# Nanobody substitutions against a TIGR00725 family protein

The target was a TIGR00725 family protein from Myxococcota.

Target sequence: MTEPPLARRPIVGVMGGAECGPEEAALAEDVGRLLARRHAILLSGGRGGVMEAASRGAAAEGGLVLGLLPGRDATESPPNAHLSVALFTGLGDGRNYVNACASHALIAIAGGWGTLSEIALARKLGKPVVLLRGWVLDAPDLIRASTAEDAVEEALLSIA

Starting nanobody (numbered sequentially along the chain): EVQLVESGGGLVRAGGSLRLSCAASLRTNLFIWRIFGWFRQDPGKEREFVAAIKGREGITSYPDSVKGRFTISKDNARNAVYLQMNNLKPEDTAVYYCAVAVGLGSDGGLIYYWGQGTQVTVSS

The predicted pose of the binder on its target:
């Protein structure tokens, strides 16, 4: 009598600003929903904005939603309400490197300097990055998508 | 829309070598990350996996029947995939297809877009 082994699931990091407008939030929510439907684990920094919207979309579909928070506890880094698991790192900005390491592929949705730094870390680590709205970078190995559907499909194909 | 154009097939003697090329009409940023493969097909049979290459670093995979003899490679700048076939045997005779993964099925399996194929004939 043995339980079946846990299936290994793709981990897709979702990067974006801790604040965002409604169009960006809707896009992030769609990404989260689609990732959950494809049985991918959503990983983010666990905060607001894009991270929260993506978490909300994935949670609504019963997805596994992980957040890697920069602080040592929930007082230092309040997690958004939609995480399945909140992991407090105490690493501050260094948490972004752990996000990139843990992800098999990443989707960047809009965002500012923090998102750009995460894109760079992911690419230095050799991780595929899909740009969905936002930064326009002249780098031939960044994948560009214009819809949530394309972004999720490209991220998952890059893992497969 | 994706298009794949194979070339380099032909007639070669057993023990010889042949290099297949596949030009892909994909944006370079998609080409770099996509999974490409070579498959071959005998008449009336299913296509047989021959080689795959994926990701920016070009991770490769081969079945035992060709491992050590065939090498898949790619040129990201030219959007081209290659199959170097060495020490060819008569059983390598087949139509060879370049393929690119364009989707995932409901079971997580890869959905491929296929090129037109190029004939490789290995004579005794």
């Amino acid at each position: 009598m043995t339980e079946p082994p846990l299936a290994r699931r793709p981990i897709v990091g979702v990067m974006g600003g801790a604040e965002c407008g409604p169009e960006e939030a809707a896009l992030a929510e769609d990404v989260g929903r689609l990732l959950a439907r494809r049985h991918a684990i959503l990983l983010s920094g666990g905060r607001g904005g894009v991270m929260e919207a993506a978490s909300r979309g994935a949670a609504a579909e019963g997805g596994l939603v992980l957040g890697l928070l920069p602080g040592r506890d929930a007082t230092e880094s309040p997690p958004n309400a939609h995480l399945s698991v909140a992991l407090f790192t105490g690493l501050g900005d260094g948490r972004n490197y752990v996000n990139a390491c843990a992800s098999h592929a990443l989707i960047a949705i809009a965002g500012g300097w923090g998102t750009l730094s995460e894109i760079a870390l992911a690419r230095k680590l050799g991780k595929p990055v899909v740009l969905l709205r936002g930064w326009v970078l002249d780098a031939p190995d960044l994948i560009r998508a214009s819809t949530a559907e394309d972004a999720v499909e490209e991220a998952l194909l890059s893992i497969a | 829309e994706v298009q794949l154009v194979e070339s380099g097939g032909g007639l070669v003697r057993a023990g010889g070598s042949l290099r297949l090329s596949c030009a892909a009409s994909l944006r370079t940023n998609l080409f770099i990350w996509r999974i490409f493969g070579w498959f071959r097909q005998d008449p009336g049979k299913e296509r047989e996996f021959v080689a795959a290459i994926k990701g920016r670093e070009g991770i490769t995979s081969y079945p035992d029947s060709v491992k050590g003899r065939f090498t898949i490679s790619k040129d990201n700048a030219r959007n081209a995939v290659y199959l170097q076939m060495n020490n060819l045997k008569p059983e390598d005779t087949a139509v060879y297809y370049c393929a690119v993964a364009v989707g995932l099925g409901s079971d997580g399996g890869l959905i491929y877009y296929w090129g037109q194929g190029t004939q490789v004939t290995v004579s005794s």

All structures and binding outcomes described here were predicted by computation, and none was measured in an experiment.

## Step 1: L104A

L104A, in the nanobody's CDR3, was predicted to be deleterious. In the starting design, which served as the first parent, L104 lay against the target's helical residues L156 and L157 and made a backbone hydrogen bond with its E153. The alanine variant could not be placed on the target with confidence. A methyl group was probably too small to cover those leucines, and the parent was kept.

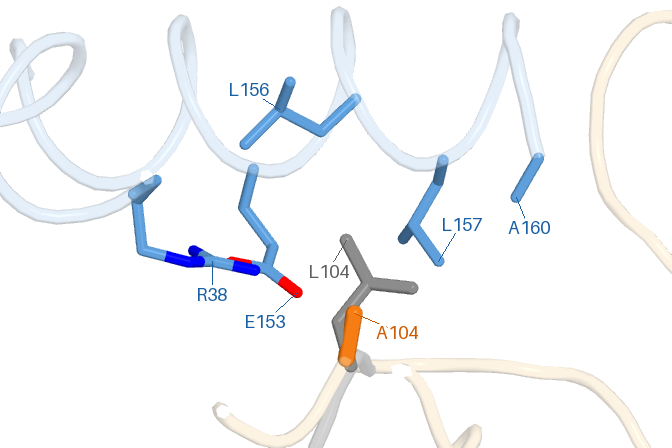
L104A beside target residues R38, E153, L156, L157 and A160, with the old side chain in gray, the new one in orange and the target's residues in blue. Each close-up shows one of several predicted models, with close polar atoms joined by dashes; the discussion ignores those that don't recur across predictions.

## Step 2: L30V

With L30V in CDR1, the modelled interface was essentially unchanged. Leucine had only grazed the target's I143 and E154, and valine kept just the faint contact with E154. Shortening a hydrophobic side chain that was so little engaged apparently cost little. The substitution was not carried forward.

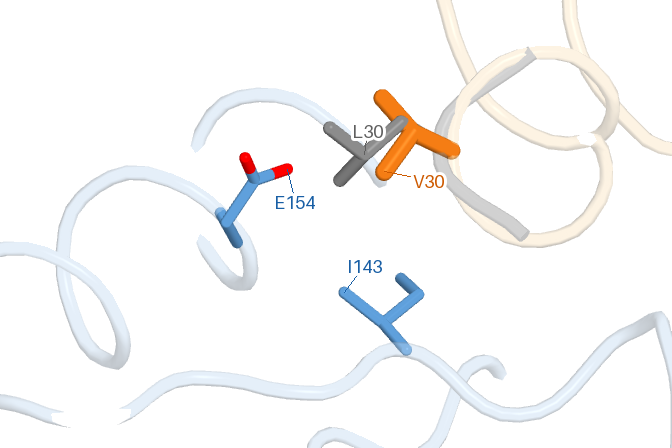
L30V with target residues I143 and E154.

## Step 3: R34P and L110T

Pairing R34P in CDR1 with L110T in CDR3 was predicted to impair binding. The parent's R34 formed a salt bridge with the target's E154 and rested against its L157, while L110 only brushed the target's L157 and A160. No reliable binding mode emerged for the variant. Proline cannot form a salt bridge, which offered a plausible explanation, but the effects of the two substitutions could not be separated. Both were dropped.

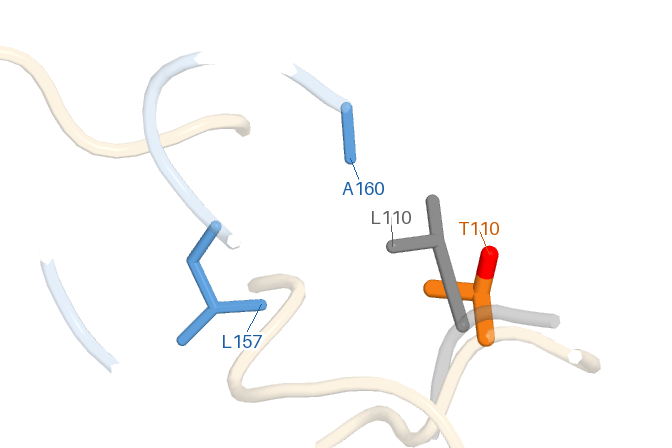
L110T near target residues L157 and A160, with the variant laid onto the parent's pose.

## Step 4: L104F

The modelled interface improved with L104F. Leucine had covered the target's L156 and L157, and phenylalanine extended that packing to E153 and A160. In CDR1, the nanobody's W33 also gained contact with the target's S158. Together with the alanine result, this suggested that the hydrophobic face of the helix favored a large side chain with a broad nonpolar surface. The variant became the parent.

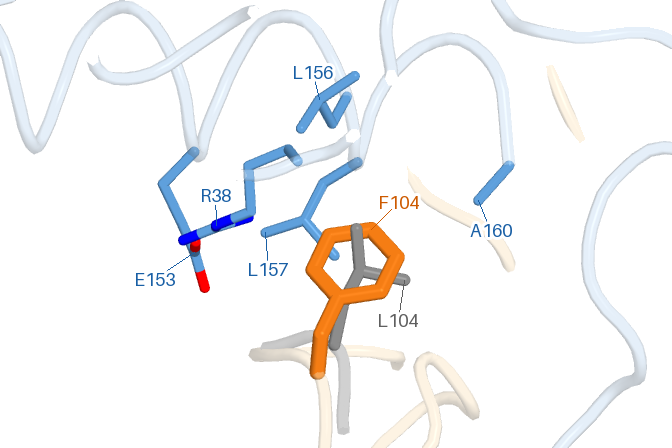
L104F with target residues R38, E153, L156, L157 and A160.

## Step 5: W33N

W33N, in CDR1, was predicted to be strongly deleterious. The tryptophan had nestled among the target's R123, K127, P128, I143 and S158 and hydrogen-bonded to the backbone of its D141. With asparagine, the complex had no dependable pose. Asparagine can donate a hydrogen bond, but it probably could not replace an indole ring wide enough to bridge helix, loop and strand residues. The parent retained W33.

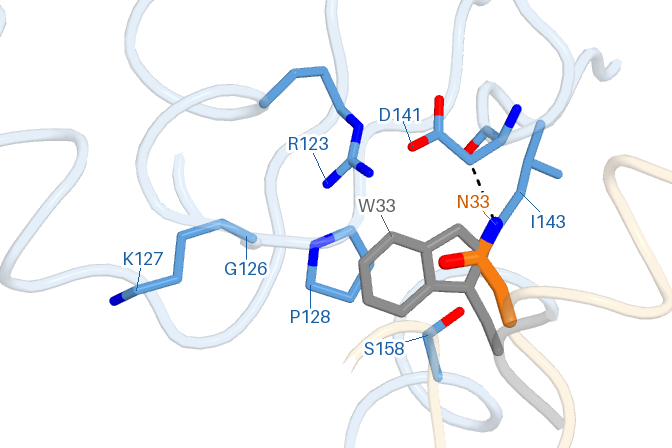
W33N with target residues R123, G126, K127, P128, D141, I143 and S158.

## Step 6: N29G and I35P

Two CDR1 substitutions, N29G and I35P, were together predicted to be beneficial. N29 had contacted the target's D141, L142 and I143 and hydrogen-bonded to the L142 backbone. Glycine gave up those interactions but kept the backbone-to-backbone hydrogen bond with the target's P140. I35 had leaned on the target's A160, whereas proline made only glancing contact with L157 and A160. Elsewhere in the nanobody, T28 settled against the target's P140 and R34 lost its packing on L157.

The contacts did not explain the gain. Glycine permits unusual backbone angles and proline restricts them, so a better loop conformation was one possibility. Neither substitution could be credited individually, and both entered the parent.

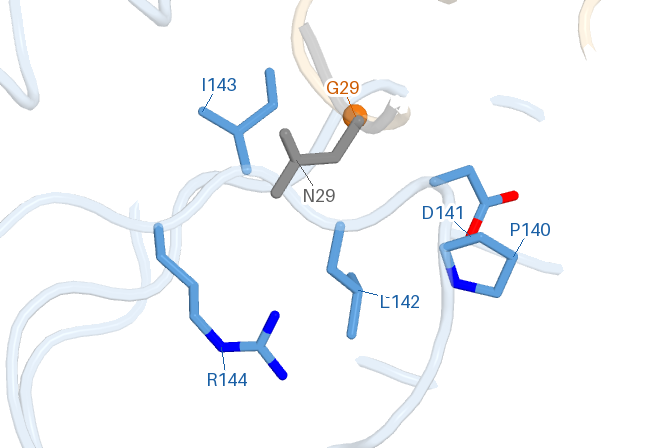
N29G with target residues P140, D141, L142, I143 and R144.

## Step 7: R27K and F104Y

R27K in CDR1 and F104Y in CDR3 were jointly predicted to be neutral. R27 had only skimmed the target's R144, and lysine made no lasting contact. In this parent, F104 packed against the target's R38, E153, L156, L157 and A160. Tyrosine kept the packing with R38, L156 and L157, and showed hydrogen bonds involving its own backbone and E153, and with the backbone of L156. The nanobody's R34 also returned to the target's L157. The aromatic ring seemed to preserve the core of the contact, but the parent stayed as it was.

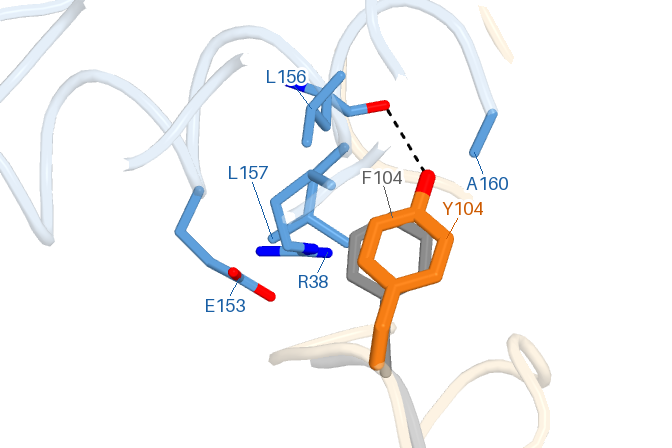
F104Y with target residues R38, E153, L156, L157 and A160.

## Step 8: V102I

V102I in CDR3 left predicted binding about the same. Both valine and isoleucine sat at the fringe of the target's E153 and L157, so the extra methylene group evidently found no useful surface. Valine was retained.

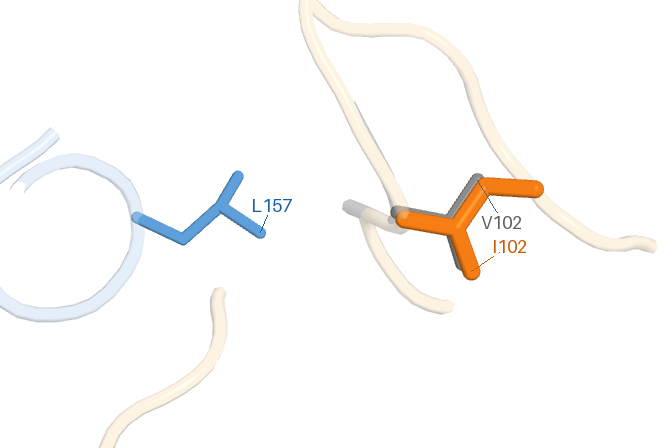
V102I with target residue L157.

## Step 9: G29N and F104L

Under G29N and F104L, which restored two starting residues, the modelled interface deteriorated sharply. Asparagine kept the backbone bond to the target's P140, regained the hydrogen bond to L142 and packed against L142 and I143. Leucine still met the target's L156 and L157 and made a backbone bond with E153, but lacked phenylalanine's packing on R38, E153 and A160. The nanobody's T28 left the target's P140, while R34 regained L157.

The smaller footprint at position 104 probably contributed, in line with step 4, although its share was uncertain. Asparagine's added contacts did not rescue the pair, and the parent kept G29 and F104.

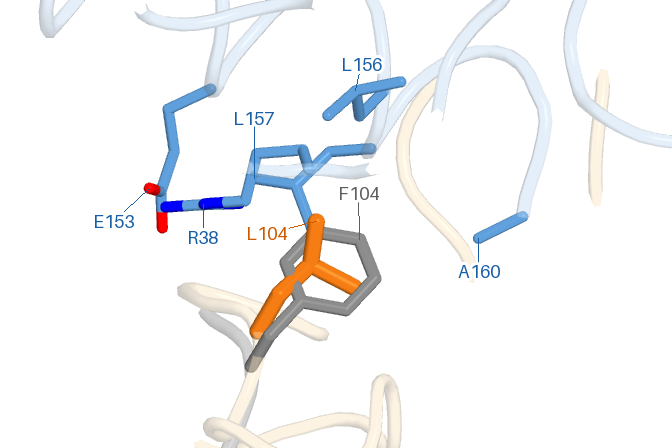
F104L with target residues R38, E153, L156, L157 and A160.

## Step 10: G29W and G103N

Combining G29W in CDR1 with G103N in CDR3 was predicted to impair binding severely. In the parent, G29 was hydrogen-bonded backbone to backbone with the target's P140, and G103 lightly touched the target's E153 and L157. The variant had no trustworthy placement. Replacing either glycine could have crowded the interface or strained a loop, and this step alone could not distinguish between them. Neither substitution was kept.

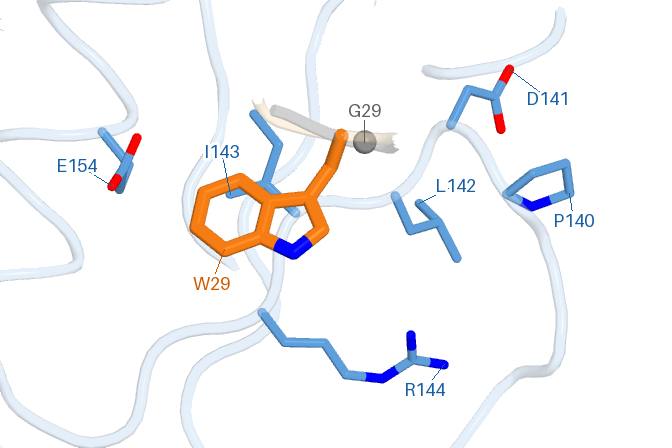
G29W near target residues P140, D141, L142, I143, R144 and E154, with the variant laid onto the parent's pose.

## Step 11: Y112W

The CDR3 substitution Y112W was predicted to be neutral. Neither aromatic residue made persistent contact with the target, so the larger ring presumably had nothing to engage. The parent was unchanged.

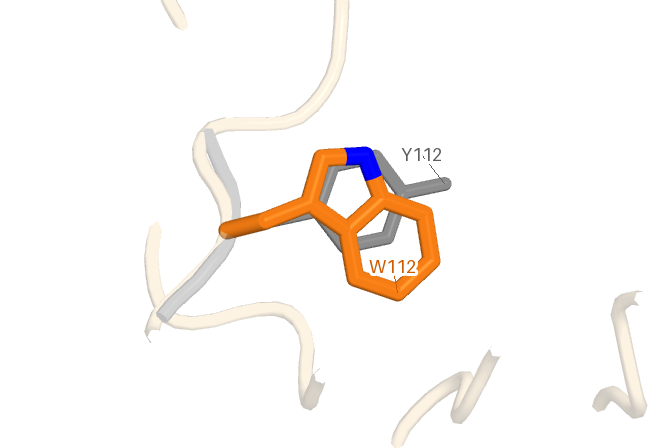
Y112W, with no target residue close enough to be drawn.

## Step 12: R27Y and W33I

A large deterioration of the modelled interface followed R27Y and W33I, both in CDR1. R27 had been marginal, just reaching the target's R144, whereas W33 had supplied extensive packing and the hydrogen bond to the target's D141 backbone. The variant's position on the target was left uncertain. Given step 5, loss of tryptophan was the likelier cause, since isoleucine is hydrophobic but has neither a flat ring nor a side-chain donor. A contribution from R27Y could not be excluded, and both were discarded.

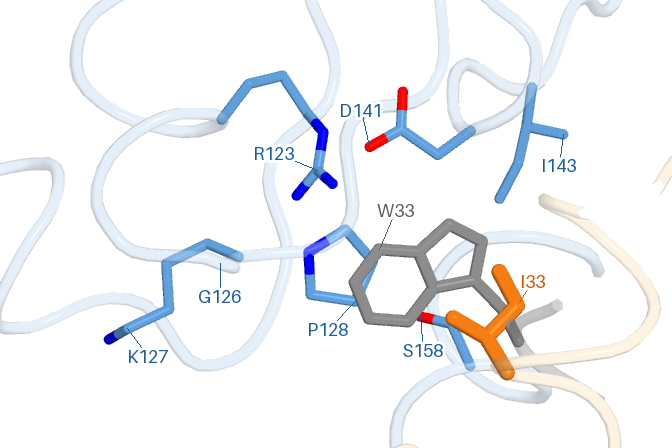
W33I with target residues R123, G126, K127, P128, D141, I143 and S158.

## Step 13: G103N

On its own, G103N was predicted to be deleterious. Asparagine made the same slight contacts as glycine with the target's E153 and L157, and the nanobody's L30 and R34 gained packing on the target's I143 and L157, respectively. These contacts did not account for the decline; the loop may have needed glycine's flexibility beside F104. Because the decline was smaller than in step 10, G29W had probably added to the damage there. G103 was retained.

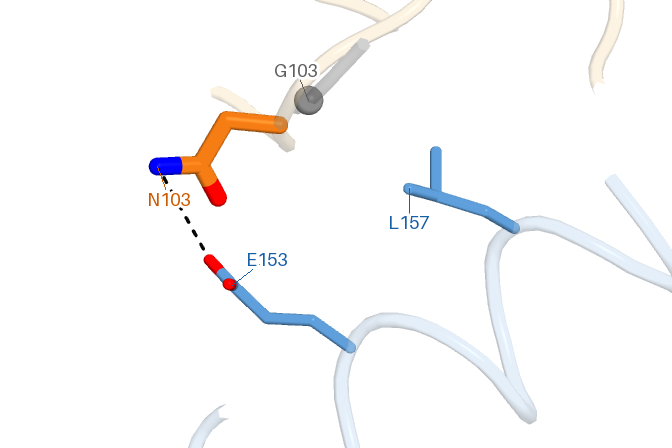
G103N with target residues E153 and L157.

## Step 14: L30S and R56A

L30S in CDR1, together with R56A in CDR2, was predicted to improve binding. Where leucine had only grazed the target's I143 and E154, serine formed a hydrogen bond with E154. R56 had packed against the target's D141 and formed a salt bridge with it, but had also sat near the like-charged R123 of the target. Alanine made no stable contact. In addition, the nanobody's R34 and L110 packed against the target's L157 and A160, respectively.

A hydroxyl suits a carboxylate neighbor better than leucine or valine does, and relief from repulsion may have offset the lost salt bridge. Either effect or both could have been responsible. The pair was carried into the parent.

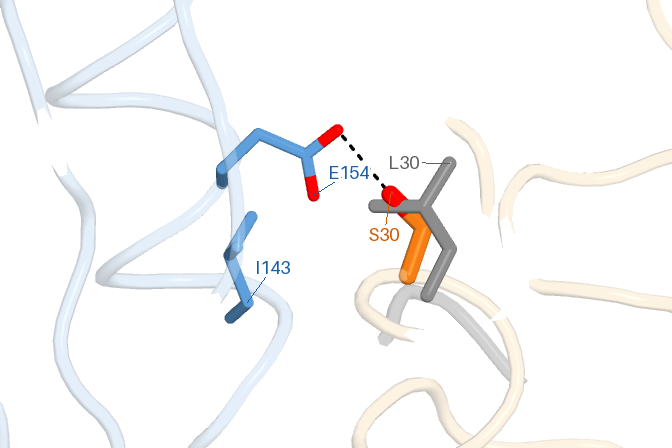
L30S with target residues I143 and E154.

## Step 15: G109E

The modelled interface held steady with G109E in CDR3. Neither glycine nor glutamate engaged the target consistently, so the new charge seemingly had no partner there. It was not adopted.

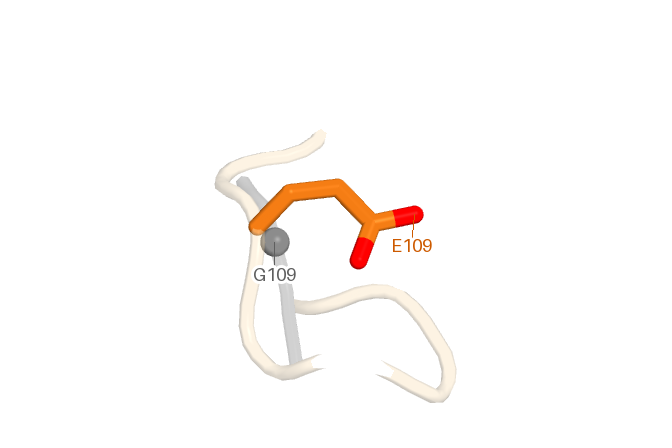
G109E, with no target residue close enough to be drawn.

## Final design

The best design was the parent from step 14, carrying N29G, L30S, I35P, R56A and L104F. Its modelled interface was confidently placed and greatly improved over that of the starting nanobody.

Final sequence: EVQLVESGGGLVRAGGSLRLSCAASLRTGSFIWRPFGWFRQDPGKEREFVAAIKGAEGITSYPDSVKGRFTISKDNARNAVYLQMNNLKPEDTAVYYCAVAVGFGSDGGLIYYWGQGTQVTVSS

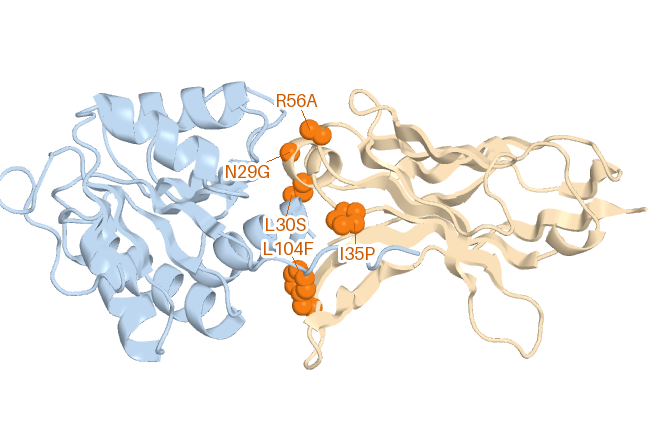
The final complex, with the target in pale blue, the nanobody in pale orange and the side chains that differ from the start as orange spheres.

## What the predictions favored

The predictions favored two aromatic anchors on the nanobody. Position 33 called for tryptophan, lodged among the target's R123, K127, P128, I143 and S158 and bonded to the D141 backbone. Position 104 called for a large ring over the target's L156 and L157, with phenylalanine preferred to leucine or alanine and tyrosine apparently tolerated.

Around these anchors, the best model paired the target's E154 with the nanobody's positively charged R34 and small, polar S30. The nanobody's G29 bonded to the target's P140 backbone, I32 packed against D141, and P35, K54 and L110 gathered around A160. G29, P35, S30 and A56 were favored only as members of paired substitutions.

The predictions argued against shrinking either anchor, replacing G103 with asparagine and, less certainly, placing a bulky residue at 29, proline at 34 or arginine at 56 near the target's R123. The substitutions tried at the peripheral positions 102, 109 and 112 offered no predicted gain.